Nanobody variants against the flagellar protein FliL

The site on the bacterial flagellar basal body-associated protein FliL posed a problem of mixed chemistry. Its helices, strands and loops placed small hydrophobic side chains among polar groups, so a binder had to cover the former while compensating the latter for lost hydrogen bonds to water. A series of nanobody (VHH) variants was ranked against this site. Nothing was tested in the laboratory, and all structures and effects on binding were model predictions.

Target sequence: MTFTSSFTRIRCLLPAILLTVCASPLLPAQEAPSHLANATVLVIRHAEKPAKGATLTAEGTARAEKYAHYFSPFLADGTSITLNALYAGADSAESVRPRLTLEPLSRATGLVLNTQFSTGDPEKLAQALVAEPHGDHVLIAWRHKKIPALLNALGADSAHLLPDGTWPDAVYDWVIFLHFNAAGRVDQQRLIHEPTPLP

Starting nanobody sequence: EVQLVESGGGVVQPGGSLRLSCAASGFIFSSFNMYWYRQAAGIERELIASITTDGYAKYVKSVKGRFTISRDNSENTMYLQMNSLRAEDTGLYYCATNAQGRGGTRNREHWGQGTLVTVSS

Backbone model:
């Protein structure tokens, strides 16, 4: 009974060929940077709502009309932002206010107003902003109770950015400002108060 | 094919005036916001003035009160009247828009080739 076994059937040369397999499995920097890279995203609440009904008050209509010029371009804190894209939360039976808030601006600039995303689905809008081209300067009109979730889905810190982490029911005159670095991550967030009166 | 063609640049002394024109074609000019940018050597382009479809004008602080943007929708032309010119106004002046051509996608930036303004003493 021989215990001499040639267990060294090993072809030690196999590891060398592994290098060719790894040559380009991952090109992370080249493959698909976020379309939010170097972008600025502005987030507002829709204009003033009535106690009942899906539209704007007279005050809300006046605000929406002033937005046609206030955001074209947006000039704040030494920053000049020429908008490329407009998003408004989709119409629902309860509210068409996000669309009505940005329609005057859409007409004044010729920018297409995208209304395909429900305010209940802020993650879908955030994912679309990463995945699809829209230019570097985006304005979003949203429902205030859903703005914290939208900010978090964009990678912002809504708890730090908003007083008490919420958008108050009576407030219609704030602009959330987000800037994204080359990696598509938020590197600046600010709460901007609109002037009273709007010009 | 959206086309923007600037003209009217030249050499002028400080305190002088120039009027730039931007001729537009390949899109419905009256339906889009229009912009003037400038670029000094070694500096990124900066927005200096904008005008909405209904003629509402805005200016950055450095040109406000000296420059006037206007548009003639019947001639598909935008203008920039530049008064009280200073050395720091020297640069290439571009018109721009976020228009689309026929059958194209919206929200695409279009730029002219630029017209050179030189303010020298």
């Amino acid at each position: 009974m021989t215990f001499t076994s040639s267990f060294t059937r090993i072809r030690c040369l196999l590891p060398a060929i592994l290098l060719t397999v790894c040559a380009s499995p991952l090109l992370p920097a080249q493959e698909a940077p976020s379309h939010l890279a170097n972008a600025t995203v502005l987030v507002i609440r829709h204009a003033e709502k009535p106690a009942k009904g899906a539209t704007l008050t007279a005050e809300g209509t006046a605000r929406a009309e002033k937005y046609a010029h206030y955001f074209s371009p947006f000039l704040a804190d030494g920053t000049s932002i020429t908008l490329n894209a407009l998003y408004a939360g989709a119409d629902s039976a309860e509210s068409v206010r996000p669309r009505l808030t940005l329609e005057p601006l859409s007409r004044a600039t010729g920018l297409v107003l995208n209304t395909q995303f429900s305010t209940g689905d802020p993650e879908k809008l955030a994912q679309a902003l990463v995945a699809e081209p829209h230019g570097d300067h985006v304005l979003i009109a949203w429902r205030h109770k859903k703005i914290p979730a939208l900010l978090n889905a964009l990678g912002a810190d809504s708890a730090h950015l908003l007083p008490d982490g919420t958008w108050p029911d009576a407030v219609y005159d704030w602009v959330i400002f987000l800037h994204f670095n080359a990696a598509g991550r938020v590197d600046q967030q600010r709460l901007i108060h609109e002037p009273t009166p709007l010009p | 094919e959206v086309q923007l063609v600037e003209s009217g640049g030249g050499v002028v002394q400080p305190g002088g005036s120039l009027r730039l024109s931007c001729a537009a074609s390949g899109f419905i000019f009256s339906s889009f916001n229009m912009y003037w940018y400038r670029q000094a050597a070694g500096i990124e382009r900066e927005l200096i003035a904008s005008i909405t479809t209904d003629g509402y004008a805005k200016y950055v602080k450095s040109v406000k009160g000296r420059f006037t943007i206007s548009r003639d929708n019947s001639e598909n032309t935008m203008y920039l009247q530049m008064n009280s010119l200073r050395a720091e106004d020297t640069g290439l002046y571009y018109c721009a828009t976020n228009a689309q051509g026929r059958g194209g996608t919206r929200n695409r930036e279009h730029w002219g080739q630029g017209t050179l303004v030189t303010v020298s003493s």

Numbering ran sequentially along each chain, not by an antibody scheme. Every replacement was in the binder, whose variable loops are called CDR1, CDR2 and CDR3. Initially, CDR1 met target Thr82, Thr109 and Gly110, and CDR2 met target His69, Tyr70, Pro73 and Ala108. CDR3 reached target Leu83, Asn84, Leu111 and Val112.

Trial 1. The replacements were asparagine 33 to serine and aspartate 54 to lysine. In CDR1, Asn33 lay against target Thr109 and shared a backbone hydrogen bond with it, while Asp54 in CDR2 grazed target His69. Predicted binding was far weaker than for the starting design, which was retained. No reliable complex was modelled, leaving the cause unclear.

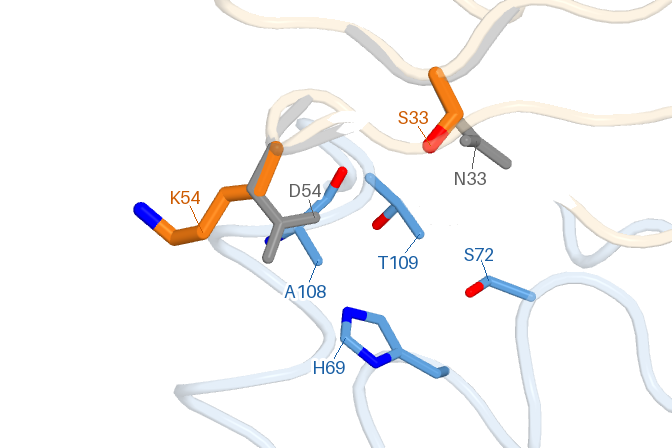
Asparagine 33 to serine and aspartate 54 to lysine, with old side chains gray, new ones orange, and target His69, Ser72, Ala108 and Thr109 blue. These views use one predicted model apiece and draw its polar contacts as dashes; the text counts only contacts that most of the models share.

Trial 2. This trial combined threonine 53 to tyrosine, aspartate 54 to serine, asparagine 107 to glycine and glutamate 109 to glutamine. Thr53 hydrogen-bonded to the backbone of target Ala108, Asp54 skimmed target His69, and both CDR3 residues bonded to target Asn84. The variant came out far behind in the prediction and was dropped. Its placement was uncertain, but tyrosine may have been too bulky beside the target helix.

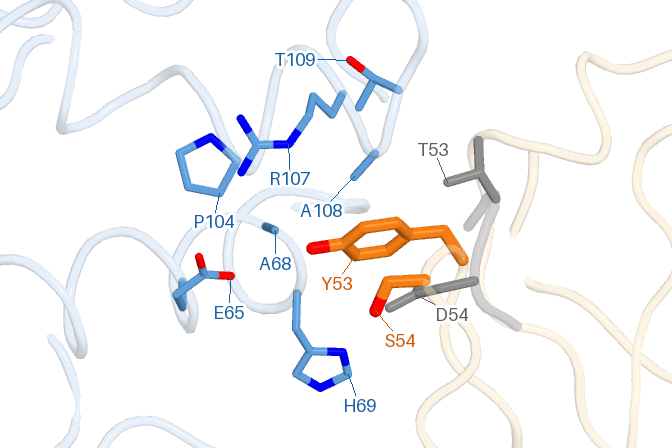
Threonine 53 to tyrosine and aspartate 54 to serine, near target His69, Arg107, Ala108 and Thr109.

Trial 3. Aspartate 54 to asparagine removed a charge near target His69, and glutamate 109 to aspartate shortened a side chain bonded to target Asn84. The pair was predicted to impair binding severely and was not kept. No dependable structure emerged to explain why such conservative replacements cost so much.

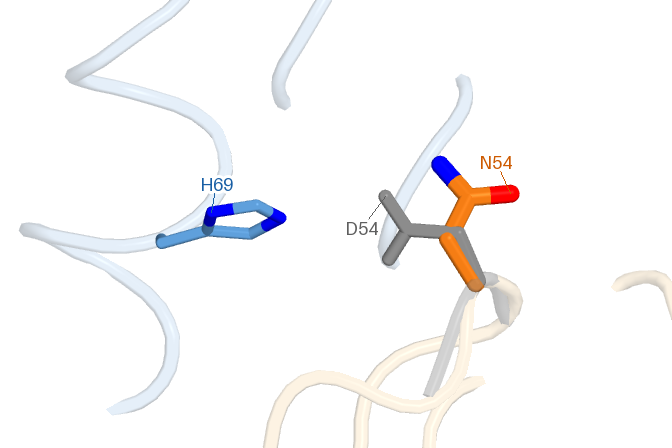
Aspartate 54 to asparagine, beside target His69.

Trial 4. Serine 31 to valine was paired with glycine 104 to glutamine. Ser31 brushed target Thr109 and Gly110, and Gly104 in CDR3 had no lasting contact. Predicted binding was far stronger, and this became the best design so far. Neither new side chain added a contact. Elsewhere, binder Leu47 gained packing against target Thr82 and binder Asn107 bonded to the backbone of target Gly110, while binder Asn98 and Asn107 lost hydrogen bonds to target Asn84. The contacts did not explain the gain, which may have reflected altered loop shape.

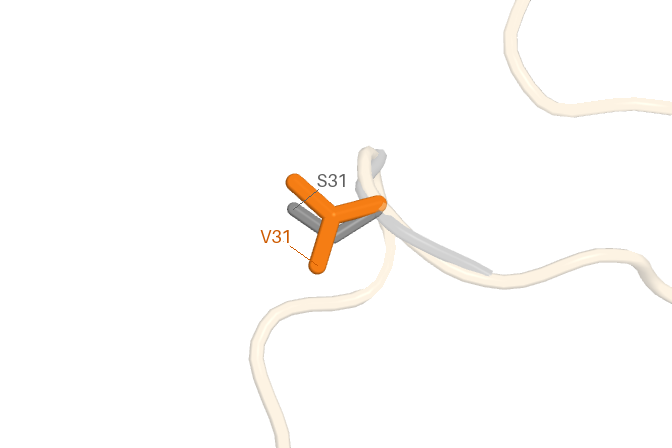
Serine 31 to valine, with no target residue near enough to be drawn.

Trial 5. The replacements were threonine 53 to valine and arginine 106 to tryptophan. Thr53 now hydrogen-bonded to the backbone of target Arg107 and Ala108, and Arg106 in CDR3 rested on target Pro133. The variant came out ahead in the prediction and was carried forward. Val53 lost the hydroxyl's bonds but kept its packing and backbone bond with target Ala108. Trp106 spread across target Asn84, Pro133, His134 and Gly135 and bonded to the Pro133 backbone. The broad indole ring plausibly supplied the gain, although it was not tested alone.

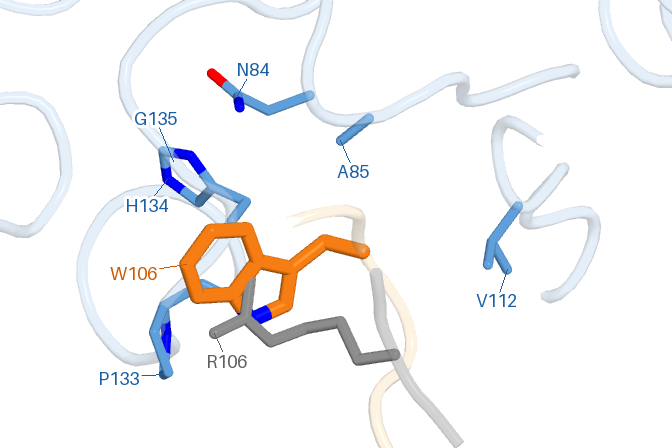
Arginine 106 to tryptophan, among target Asn84, Pro133, His134 and Gly135.

Trial 6. Asparagine 107 to histidine accompanied glutamate 109 to glycine. Asn107 hydrogen-bonded to target Asn84, Gly110 and Val112 and lay against Leu111, whereas Glu109 now only grazed target Asn84. These replacements were predicted to diminish binding greatly and were discarded. The model found no convincing arrangement, perhaps because a histidine ring could not reproduce the compact amide's bonds.

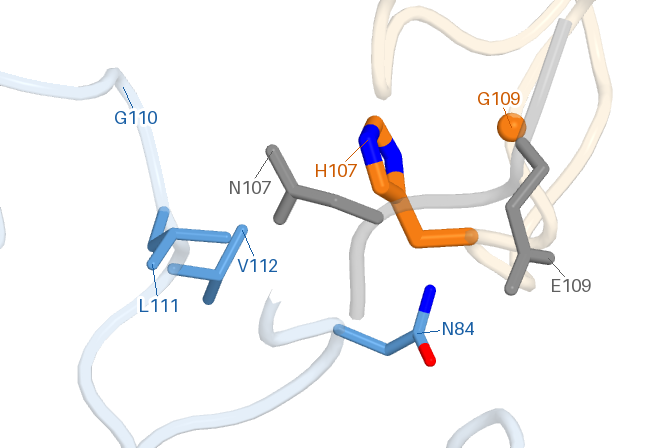
Asparagine 107 to histidine and glutamate 109 to glycine, with target Asn84, Gly110, Leu111 and Val112.

Trial 7. This trial joined asparagine 98 to threonine with glutamate 109 to serine. Asn98 in CDR3 bonded to the backbone of target Leu83, and Glu109 lightly touched target Asn84. Predicted binding was much weaker, so the best design so far stood. No trustworthy complex resulted, though the shorter threonine may have failed to reach the target backbone.

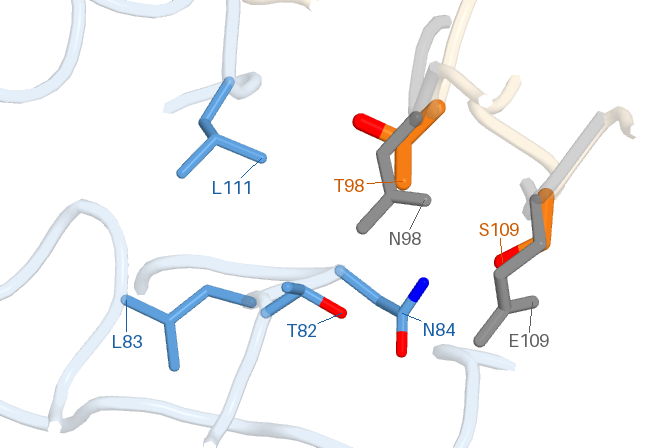
Asparagine 98 to threonine and glutamate 109 to serine, with target Thr82, Leu83, Asn84 and Leu111.

Trial 8. Valine 31 to leucine was paired with threonine 105 to tyrosine. Through their backbones, Val31 bonded to target Gly110 and Thr105 to target Asn114. The variant fell far behind in the prediction and was set aside. Leu31 kept its bond, and Tyr105 lay along target Val112, Leu113, Asn114 and Gln116. However, binder Gln100 lost its packing against target Val112, and binder Asn107 lost its bond to that residue's backbone. The added ring may have displaced more valuable contacts than it made.

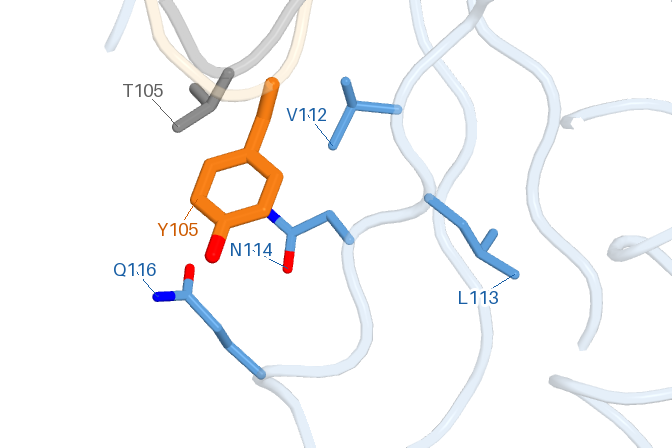
Threonine 105 to tyrosine, beside target Val112, Leu113, Asn114 and Gln116.

Trial 9. The replacements were tyrosine 35 to phenylalanine, tyrosine 56 to phenylalanine, lysine 58 to serine and tryptophan 106 to tyrosine. The tyrosines touched target Thr82 and His69, respectively. Lys58 in CDR2 bonded to the backbone of target His69, Tyr70 and Pro73, and Trp106 covered the target's Pro133 loop. The set was predicted to impair binding heavily and was dropped. Its contacts could not be established, but serine was probably too short to replace lysine's bonds.

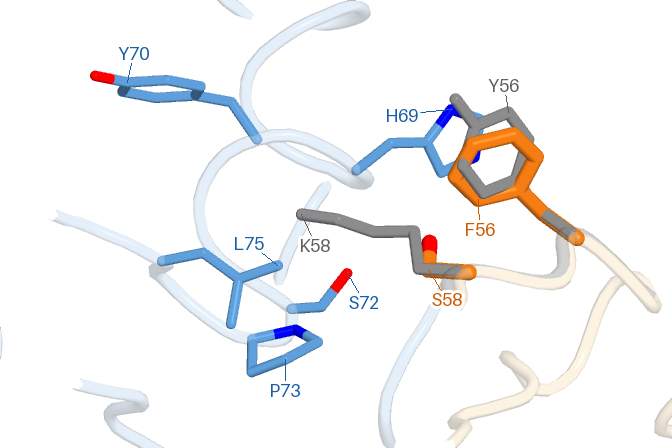
Lysine 58 to serine and tyrosine 56 to phenylalanine, with target His69, Tyr70, Pro73 and Leu75.

Trial 10. Glutamine 100 to arginine accompanied tryptophan 106 to arginine. Gln100 rested against target Val112, and Trp106 against target Asn84 and the Pro133 loop. Predicted binding was far weaker, and the variant was not kept. It could not be placed reliably. Earlier designs had accommodated Arg106, so the cost may have come from losing the ring while adding positive charges to one loop.

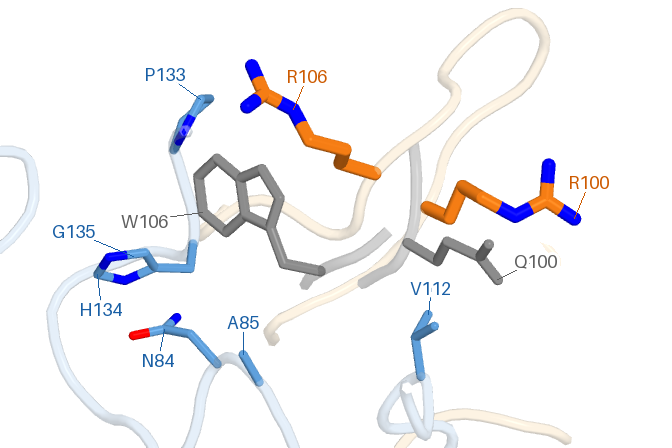
Tryptophan 106 to arginine and glutamine 100 to arginine, near target Asn84, Val112 and Pro133.

Trial 11. This trial combined asparagine 33 to histidine, serine 50 to glutamine, tryptophan 106 to tyrosine and glutamate 109 to tyrosine. Asn33 met target Thr109 and Trp106 the target's Pro133 loop, while Ser50 skimmed target Ser72 and Pro73, and Glu109 target Asn84. The variant came out far behind in the prediction and was discarded. Without a credible complex, crowding by the enlarged side chains remained only a possibility.

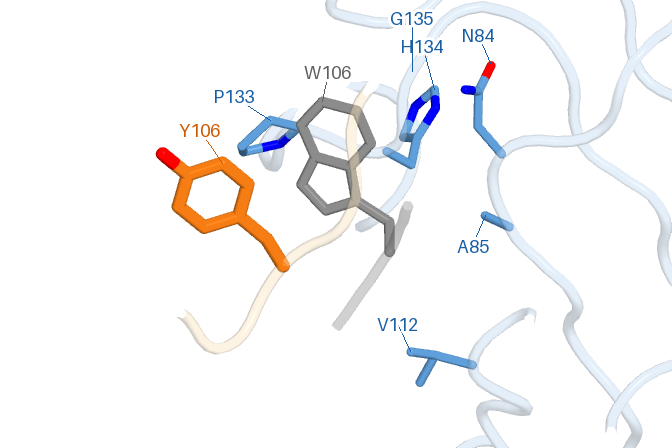
Tryptophan 106 to tyrosine, with target Asn84, Pro133, His134 and Gly135.

Trial 12. The replacements were valine 53 to tyrosine, asparagine 98 to histidine, tryptophan 106 to arginine and asparagine 107 to alanine. On the target, the old residues' partners included Ala108, Leu83, the Pro133 loop and Gly110 through Val112, respectively. The combination was predicted to diminish binding sharply and was dropped. No clear binding mode remained, possibly because several anchoring points changed together.

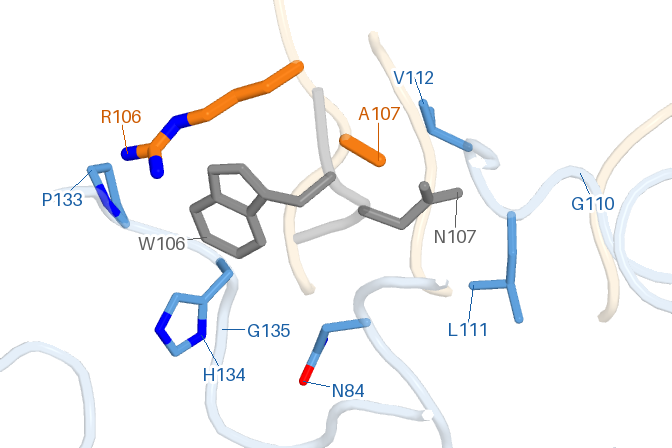
Tryptophan 106 to arginine and asparagine 107 to alanine, with target Asn84, Gly110, Leu111, Val112 and Pro133.

Trial 13. Valine 53 to isoleucine was paired with arginine 108 to leucine. Val53 sat against target Ala108, while binder Arg108 had no persistent target contact. Predicted binding was much weaker, and the best design so far was unchanged. No reliable contacts were available to explain this. Either a tight fit at position 53 or a disturbed CDR3 shape could have contributed.

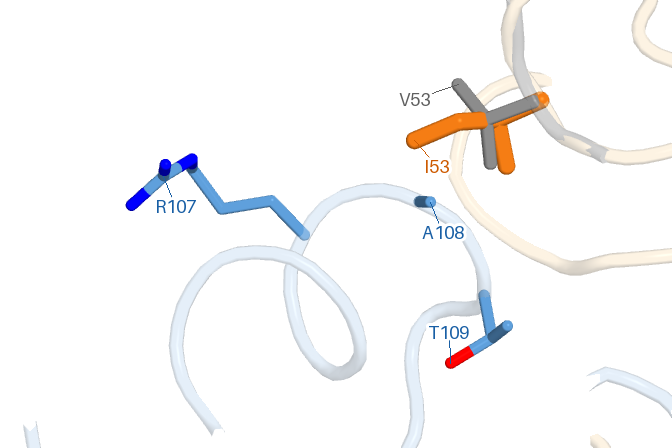
Valine 53 to isoleucine, beside target Arg107, Ala108 and Thr109.

Trial 14. This trial combined valine 31 to tyrosine, phenylalanine 32 to threonine, lysine 58 to tyrosine and asparagine 107 to alanine. Val31 and Phe32 contacted target Gly110, while Lys58 and Asn107 bonded to the target backbone around Pro73 and Leu111, respectively. The variant finished far behind in the prediction and was set aside. Its position was unresolved, but losing the lysine and asparagine hydrogen-bond donors was a plausible cause.

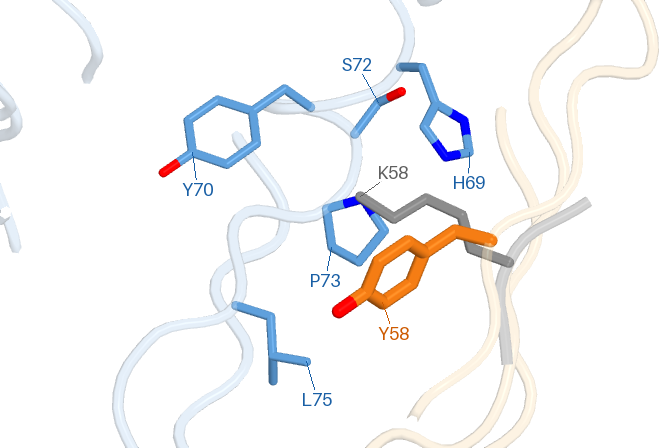
Lysine 58 to tyrosine, with target His69, Tyr70, Pro73 and Leu75.

Trial 15. The replacements were valine 31 to serine, asparagine 33 to alanine, valine 53 to threonine and glutamine 100 to arginine. The old residues contacted target Gly110, Thr109, Ala108 and Val112, respectively. Together the replacements were predicted to improve binding, giving a new best design so far. Ser31 lost the backbone bond to target Gly110, but Ala33 preserved the contacts with target Thr109. Thr53 regained bonds to the backbone of target Arg107 and Ala108, and Arg100 bonded to that of target Gly110 while still touching Val112. Binder Asn98 recovered its bond to target Asn84, and binder Trp106 shifted its packing from the target's Pro133 loop to Val112 and Asn114. Better pairing with the target backbone probably helped, though no single replacement could be credited.

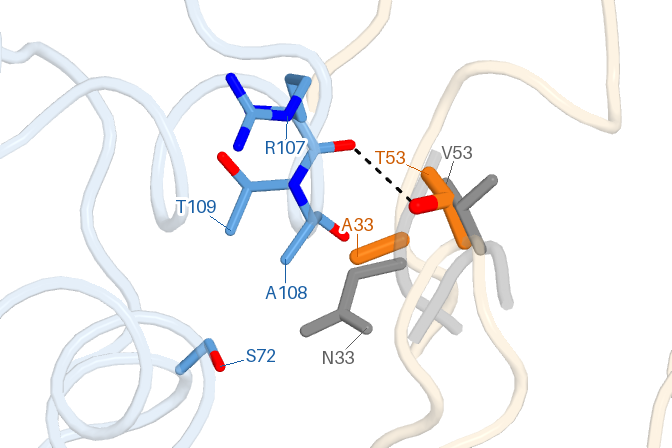
Valine 53 to threonine and asparagine 33 to alanine, with target Ser72, Arg107, Ala108 and Thr109.

Trial 16. Lysine 58 to glutamine accompanied asparagine 107 to aspartate. Lys58 bonded to the backbone of target His69, Tyr70 and Pro73, and Asn107 to that of target Gly110 and Val112. Predicted binding was far weaker, and the pair was not kept. Gln58 bonded to the backbone of target His69 and Ser72 but no longer to Tyr70 or Pro73. Asp107 lost the bond to target Gly110, and binder Trp106 lost its packing against target Val112 and Asn114. Backbone carbonyls need donors, so removing an ammonium group and turning an amide into a carboxylate probably suited them poorly.

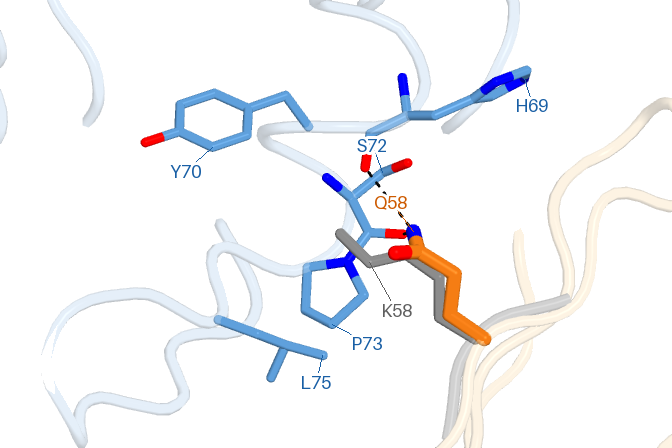
Lysine 58 to glutamine, with target His69, Tyr70, Ser72, Pro73 and Leu75.

The best design overall came from trial 15. It was far ahead of the start in the prediction and had a confidently modelled interface. Its net replacements were asparagine 33 to alanine, glutamine 100 to arginine, glycine 104 to glutamine and arginine 106 to tryptophan.

Final nanobody sequence: EVQLVESGGGVVQPGGSLRLSCAASGFIFSSFAMYWYRQAAGIERELIASITTDGYAKYVKSVKGRFTISRDNSENTMYLQMNSLRAEDTGLYYCATNARGRGQTWNREHWGQGTLVTVSS

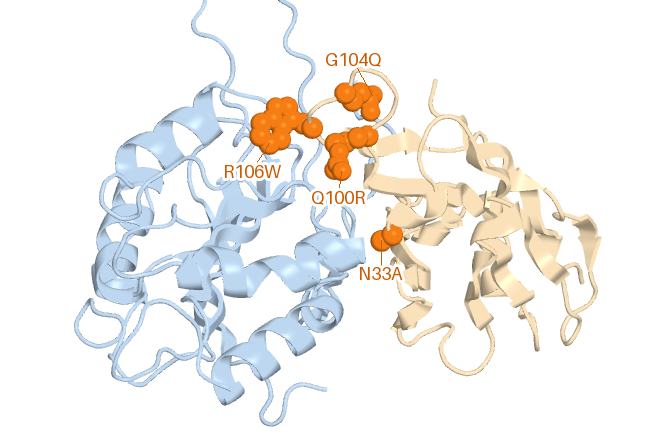
The whole final complex, with the target pale blue, the binder pale orange and side chains that differ from the start as orange spheres.

The predictions favored a binder that offered hydrogen-bond donors to the target backbone. In the binder, these were a long, cationic Lys58, a small hydroxyl at Thr53, compact amides at Asn98 and Asn107, and a guanidinium at Arg100. Packing surrounded them, with binder Phe32 on target Gly110, Tyr35 on target Thr82, Leu47 on target Pro73, Thr52 on target Ala108, Tyr56 on target His69 and Trp106 on target Val112 and Asn114. Binder Tyr37 and Glu109 added hydrogen bonds to target Thr82 and Asn84, respectively. Binder position 33 bonded through its backbone, and alanine sufficed there.

The predictions disfavored every variant that replaced binder Asp54, Lys58, Asn98, Trp106, Asn107 or Glu109, or enlarged position 53 beyond threonine or valine. Because replacements always came in groups, these preferences remained inferences. Overall, the predictions favored keeping the backbone-directed donors and adding aromatic bulk only where it left their bonds intact.